Designing a small binder against a hemerythrin-like protein

A phenylalanine near the end of a helix is the most distinctive residue of this site, an aromatic ring among leucines, threonines and charged side chains. The target is a hemerythrin-like domain-containing protein from an unclassified Motiliproteus, and the binder is a helical miniprotein of 75 residues. All structures and effects on binding described here are computed, not measured.

Target sequence: MRPLKLTPLLQLNIRVIDDQHQQLIDMINQTQDILNHQEDPVALVQILNQLRELTILHFTTEELLMKKYAYPDLKNHKSQHDISAQKTFDFDGAALMDDPSAAHSLLSLLRSWLLTHISEDAEMAKFLREKGAE

Starting binder sequence: MTAEEIIEELERRSGDNRLILSLADAVRKADLGEEAIESFREQRERFKKMSGGSSDYESVFDDLEDAIEILEEIL

The predicted pose of the binder on its target:
């Protein structure tokens, strides 16, 4: 599979948000590389921990921006963040060391995080840009 | 202290620590202000509660608190 890139379709054109989405894309590409080369599963555990850290940082960043610019649907968007964060914390990291299928499950988690979250961000990002966010 | 000076100081103290640099970028480049530091603490506690307080995630929350403390000292 070719490396995933932050294409114009995925860009929301708010620098801090796009930079953080790029970090997720890097994790997807790293996970795919580990699967292709059958590398040490410890690297997958490190990626899971990085995803959990990014989830907290990124959702907090977006919620602060939504508050700063008075985004009307903040409450609903924050609820979607809680759902995504729960999935990330519920992932069984111990399985990465013991179950060969767990690496594919981590890749699915990362891809699901990207596709659902960026899709949910589009209306928010449009509002923020119209209010002057860059 | 200018945004450039803050970023340079964080790089000096943290090296290539991605979490600290991303947090600084969120605060300074998004123009979130010093209020953001307290909000990151509040959100850290919210997400820690969602994790059920499990020690399996302790390093994630400790790393975030360390990053917040460094940024707070600089601002």

In the starting model, binder Phe47, Tyr57 and Phe61 gather around that ring, target Phe89. Binder helix 3 runs past target Ile56, Thr60 and Leu64, while helix 2 and the following loop reach from target Gln23 to Lys68. Each round edits the template, meaning the best design so far, and is compared with it.

The first round makes Ser22Gly and Phe40His, and predicted affinity is about the same. In helix 2, glycine gives up the serine's hydrogen bond to target Gln23. In helix 3, histidine keeps the phenylalanine's contact with target Thr60 but loses Leu57 and Leu64. These contacts seem dispensable here, though the two edits could offset each other. The template stays.

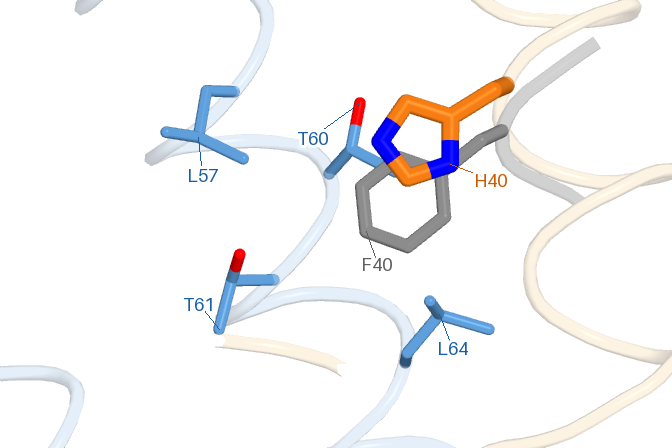
Phe40His near target Leu57, Thr60, Thr61 and Leu64, with the old side chain gray, the new one orange and target residues blue. Here and below, any dashes link polar atoms that lie close in one sampled model; the text counts only contacts that most of the models share.

With Leu32Met and Arg46Tyr, the design ranks far worse. Loop residue Leu32 rests on target Leu64 in the template, and Arg46, in helix 3, forms salt bridges with target Glu63 and Asp82. Tyrosine cannot replace those charge pairs, but the variant has no reliable docking arrangement, and neither edit can be blamed alone.

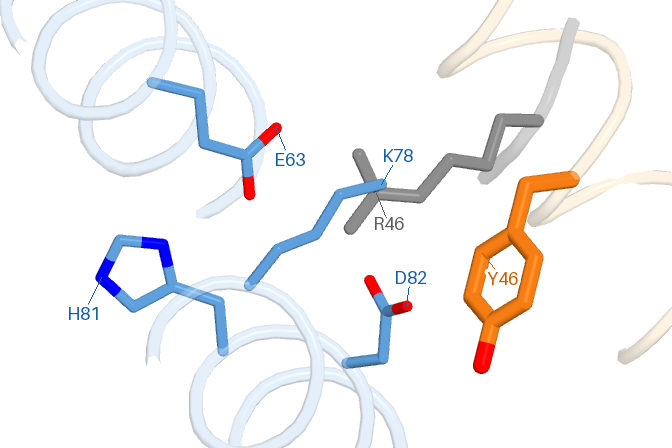
Arg46Tyr beside target Glu63, Lys78, His81 and Asp82.

Ala30Asp and Gln43Lys together lower predicted affinity. The loop alanine lies against target Leu65, with its backbone hydrogen-bonded to Lys68, and the helix 3 glutamine lies against target Thr60. Putting charges into these contacts may be costly, although the variant's placement is too uncertain to show it.

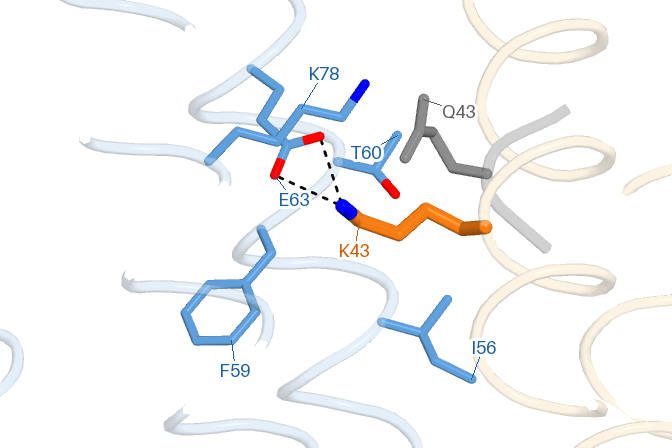
Gln43Lys with target Ile56, Phe59, Thr60, Glu63 and Lys78.

Val60Thr, in helix 4, leaves the ranking essentially unchanged. Valine touches target Arg52 and Glu53, and threonine retains only Glu53. The two side chains have similar shapes, and a hydroxyl is probably tolerable among such charged neighbours. Valine remains in the template.

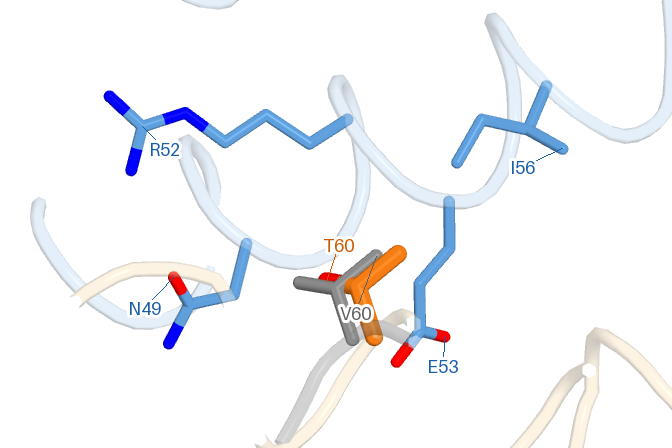
Val60Thr near target Asn49, Arg52, Glu53 and Ile56.

After Lys29Val, predicted affinity rises. The lysine, in the loop after helix 2, has no consistent partner, whereas valine settles against target Val16 and Leu65. Its backbone also takes over the hydrogen bond to target Lys68 from binder Ala30. A compact hydrophobic group apparently suits this nonpolar patch better than a flexible, charged one. This design becomes the template.

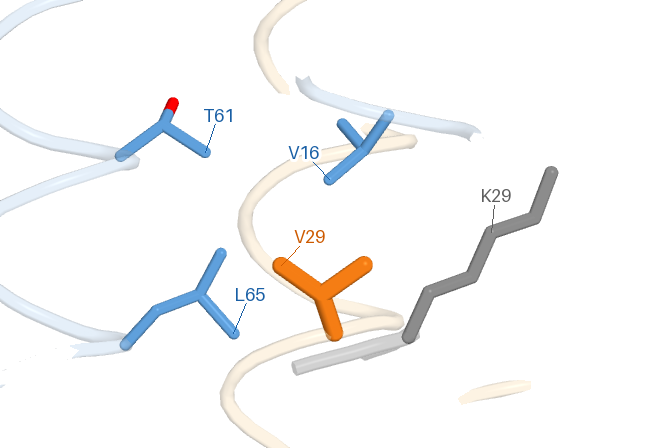
Lys29Val by target Val16, Thr61 and Leu65, with the old binder laid onto the new pose.

Next door, Arg28Tyr is predicted to impair binding severely. The arginine sits close to target Arg15, so removing its charge might seem helpful, yet the tyrosine variant cannot be placed with confidence. The contacts do not explain the loss.

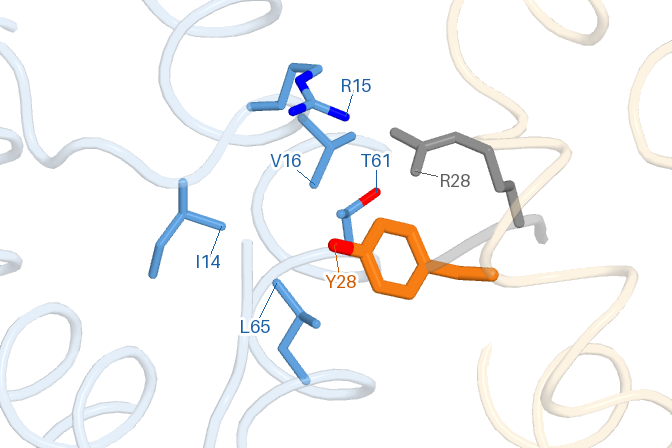
Arg28Tyr with target Ile14, Arg15, Val16, Thr61 and Leu65.

Tyr57His and Asp63Asn, both in helix 4, rank about level with the template. Like tyrosine, histidine lies against target Arg52 and Phe89 and hydrogen-bonds to the Phe89 backbone. Asparagine turns a like-charge encounter with target Glu53 into a hydrogen bond, but the pair brings no net gain and is not kept.

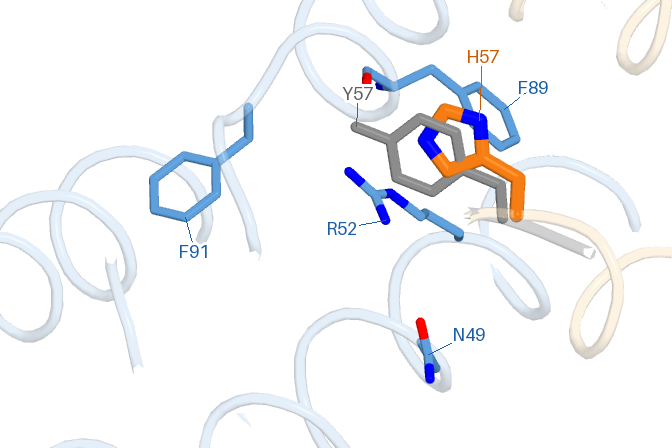
Tyr57His beside target Asn49, Arg52, Phe89 and Phe91.

Predicted affinity falls with Ala26Tyr. This helix 2 alanine touches target Thr61, and tyrosine extends the contact to Leu64. Elsewhere, binder Ser22 loses its hydrogen bond to target Gln23 and binder Ser51 leaves target Phe89. The long, rigid ring may be too much for this space, disturbing how the helices sit.

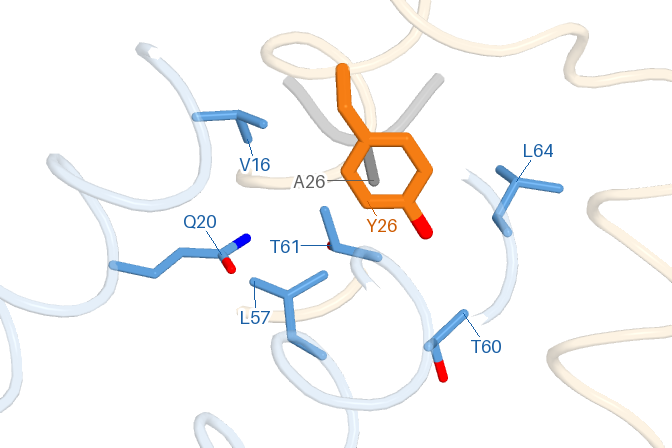
Ala26Tyr among target Val16, Gln20, Leu57, Thr60, Thr61 and Leu64.

Arg46Glu makes predicted affinity much lower. It puts a negative charge where arginine pairs with target Glu63 and Asp82, and no dependable pose emerges. Exchanging attraction for repulsion is the likely cause, suggesting that this arrangement of helix 3 leans on those salt bridges.

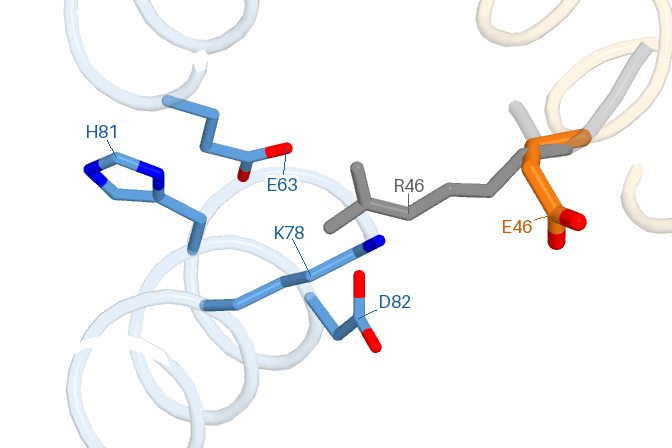
Arg46Glu near target Glu63, Lys78, His81 and Asp82, with the variant laid onto the earlier design's pose.

Tyr57Lys has little effect on predicted affinity. Lysine preserves the packing against target Arg52 and Phe89 and the hydrogen bond to the Phe89 backbone, despite bringing positive charge near Arg52. Taken with the histidine variant, this suggests that reach and a hydrogen-bond donor matter more here than a ring. The template keeps tyrosine.

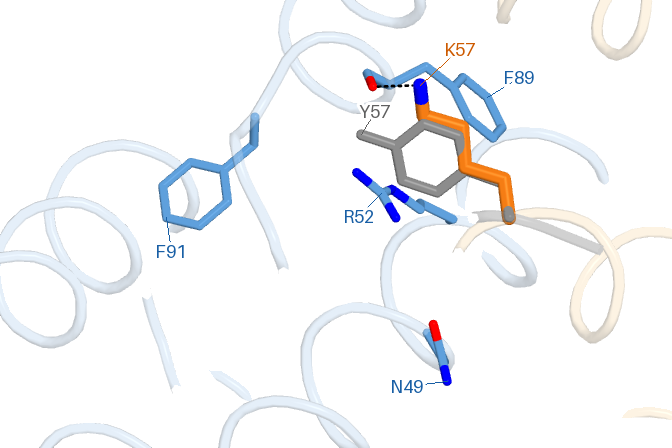
Tyr57Lys with target Asn49, Arg52, Phe89 and Phe91.

The pair Phe40Val and Phe61Ile ranks worse. In the template, Phe40 touches target Thr60, and Phe61, in helix 4, touches target Ile56 and Phe89. Neither smaller replacement holds a steady contact, and the binder shifts on the surface. Lost bulk is a plausible cause, whether at the interface or between the binder's own helices, but the two effects cannot be separated.

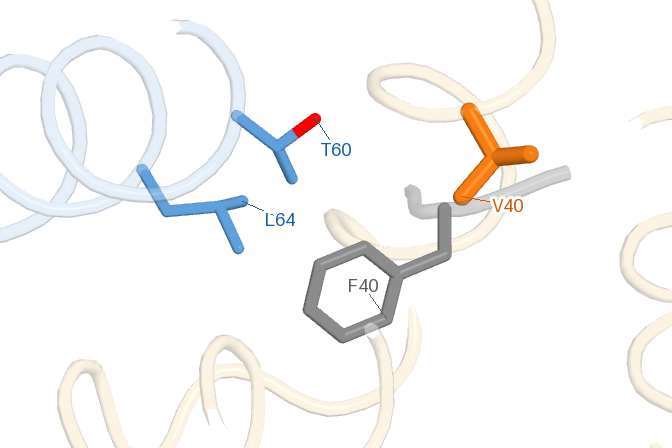
Phe40Val near target Thr60 and Leu64.

Ala26Ile is predicted to improve binding. Where alanine meets target Thr61, isoleucine reaches Leu57 and Thr60, and binder Val29 picks up target Leu64. Given the result with tyrosine, the position seems to want more bulk than a methyl group but less than that ring. Isoleucine joins the template.

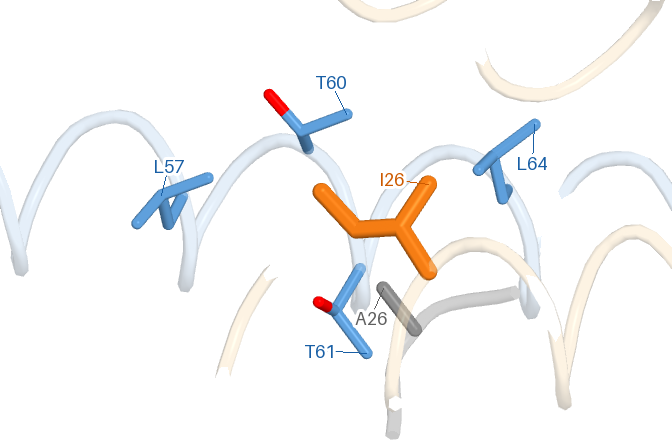
Ala26Ile among target Leu57, Thr60, Thr61 and Leu64.

With Asp56Tyr, predicted affinity falls sharply. The helix 4 aspartate has no steady target contact, while tyrosine lies on target Gly93 and hydrogen-bonds to the Ala94 backbone. Farther away, binder Asp25, Val29 and Phe40 lose their contacts with target Gln20, Leu64 and Leu57, respectively. Accommodating the ring may unseat the rest of the interface, though the size of the drop is hard to explain.

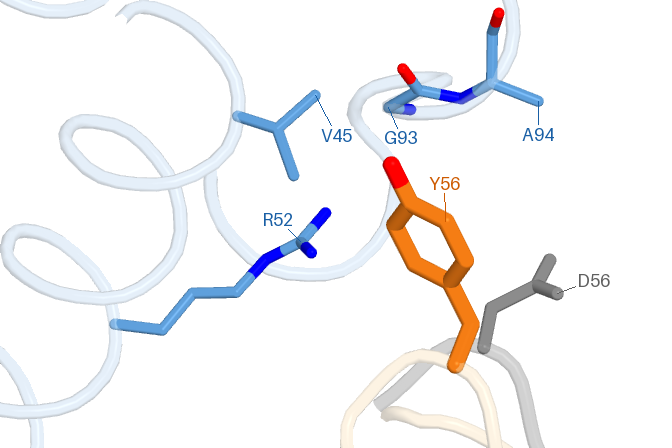
Asp56Tyr beside target Val45, Arg52, Gly93 and Ala94.

Leu19Gln, in helix 2, ranks below the template. Leucine packs against target Glu53 and Leu57, and glutamine keeps only Leu57; binder Asp25 also loses its hydrogen bond to target Gln20. A polar amide is probably a poorer cover for this partly hydrophobic surface.

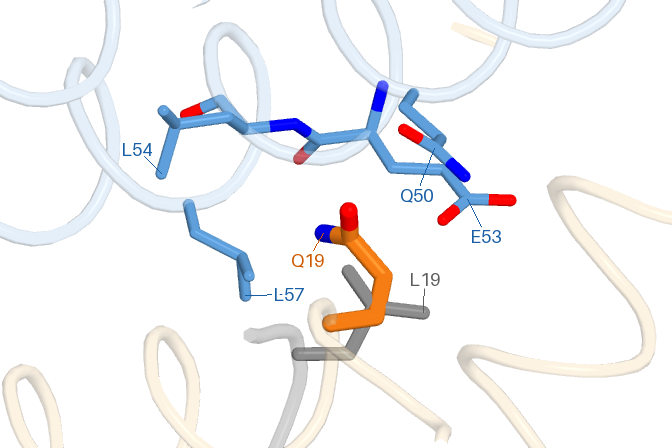
Leu19Gln with target Gln50, Glu53, Leu54 and Leu57.

When Gln43Tyr and Arg46Tyr are made together, predicted affinity is higher. The pose shifts and helix 3 changes partners. Position 43 leaves target Thr60 and Glu63 to pack against Ile56 and Phe89. Position 46 abandons its salt bridges to target Glu63 and Asp82, meets Phe89 and hydrogen-bonds to Asp90. Arg46Tyr fared badly alongside Leu32Met on an earlier template, so its effect may depend on context, with aromatic packing now compensating for the lost charge pairs. Both tyrosines are carried forward, and the credit belongs to the pair.

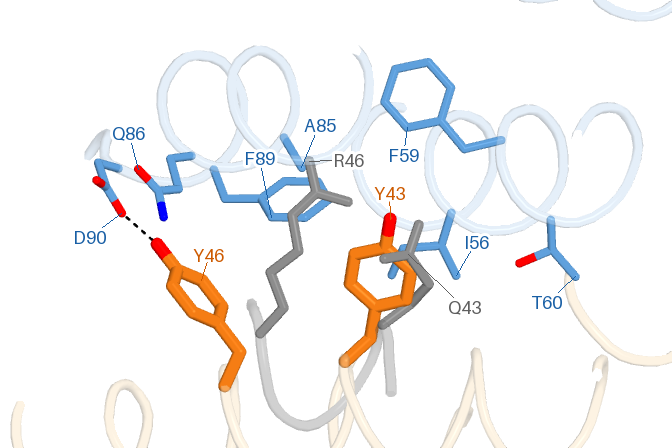
Gln43Tyr and Arg46Tyr near target Ile56, Thr60, Phe89 and Asp90, with the old binder laid onto the new pose.

Ser22Gly, this time alone, ranks better. Serine now lies against target Leu57, having lost its bond to Gln23 earlier, and glycine only grazes that leucine. Meanwhile binder Arg18 gains target Met27, and binder Val29 gains target Leu65. Removing the side chain may let helix 2 settle more comfortably, despite glycine's usual cost in a helix. The edit is kept.

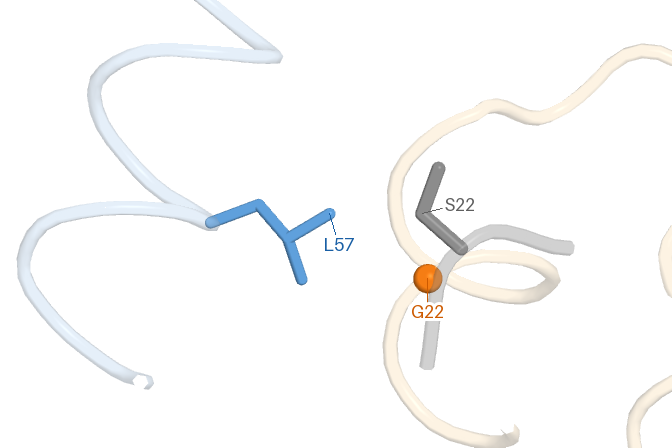
Ser22Gly next to target Leu57.

Predicted affinity holds steady with Asp31Gly. This loop aspartate only brushes target Leu64, and glycine has no lasting contact. Gains and losses elsewhere, including salt bridges, appear to balance, so the template is unchanged.

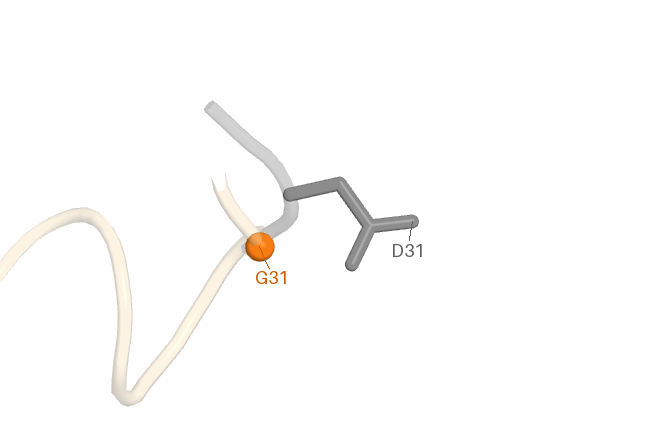
Asp31Gly, with no target residue close enough to be drawn.

Asp25Glu with Phe47Tyr also ranks about the same. Neither acid at position 25 engages the target steadily. At position 47, tyrosine keeps target Arg52 but trades Phe89 for Ile56, and binder Tyr43 and Tyr46 lose Phe89 too. The aromatic cluster evidently has some freedom to rearrange. Neither edit is retained.

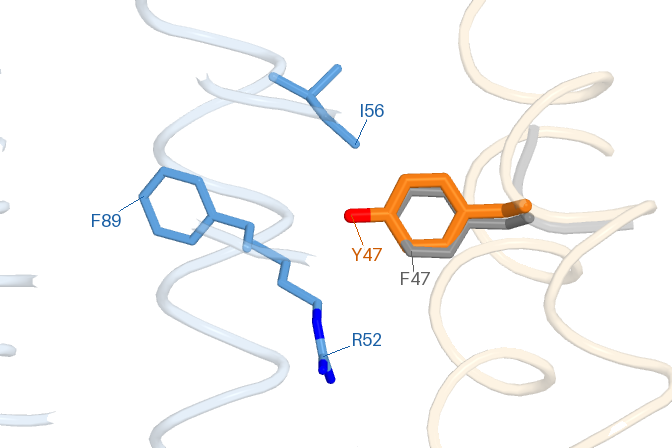
Phe47Tyr with target Arg52, Ile56 and Phe89.

Met50Lys and Asp63Glu raise predicted affinity. In helix 3, methionine scarcely reaches target Asp90, whereas lysine forms a salt bridge with it. In helix 4, glutamate sits against the like-charged target Glu53, just as aspartate does. Binder Leu19 and Leu23 also gain contact with target Leu57. The salt bridge is the more obvious explanation, although neither edit is tested alone. Both enter the template.

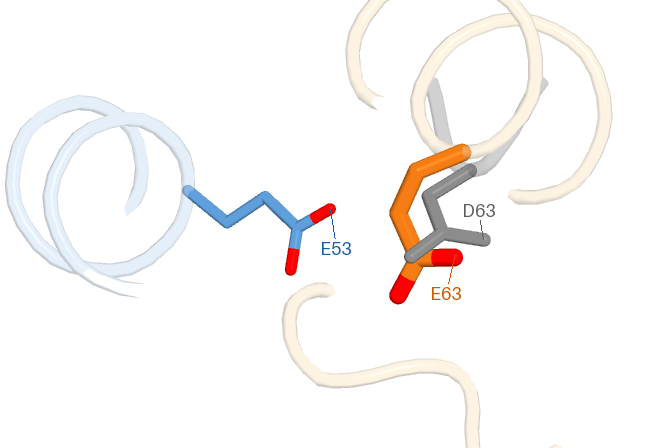
Asp63Glu beside target Glu53.

That design is the best of the run, ranking far above the start with a confidently predicted interface. It carries Ser22Gly, Ala26Ile, Lys29Val, Gln43Tyr, Arg46Tyr, Met50Lys and Asp63Glu.

Final binder sequence: MTAEEIIEELERRSGDNRLILGLADIVRVADLGEEAIESFREYREYFKKKSGGSSDYESVFDELEDAIEILEEIL

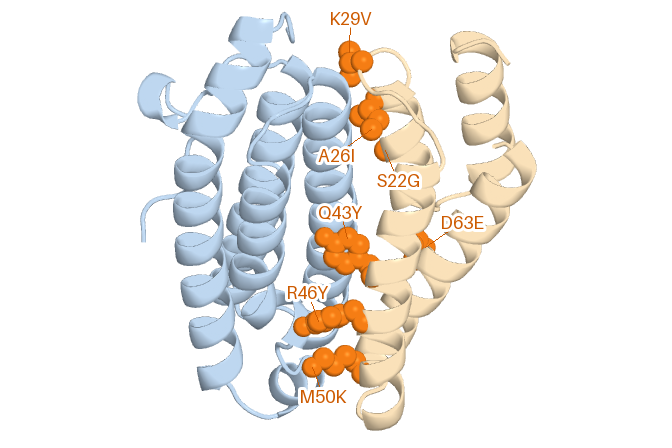
The final complex, with the target pale blue, the binder pale orange and side chains that differ from the start as orange spheres.

For this target, the predictions favor aromatic side chains around Phe89 and Ile56, supplied by binder positions 40, 43, 46 and 47. A neighbouring positive charge at binder position 50 complements target Asp90. Binder position 57, beside target Arg52, tolerates tyrosine, histidine or lysine, all able to donate a hydrogen bond to the target backbone.

On the other flank, they favor aliphatic side chains over target Val16, Leu57 and Thr61: leucine at binder position 19, isoleucine at 26 and valine at 29, with glycine making room at 22. They disfavor tyrosine at binder positions 26, 28 and 56, glutamine at 19, shrinking both phenylalanines at 40 and 61, and an acid at 46 while it faces target Glu63 and Asp82. An added contact appears to pay only when the rest of the binder can still sit well.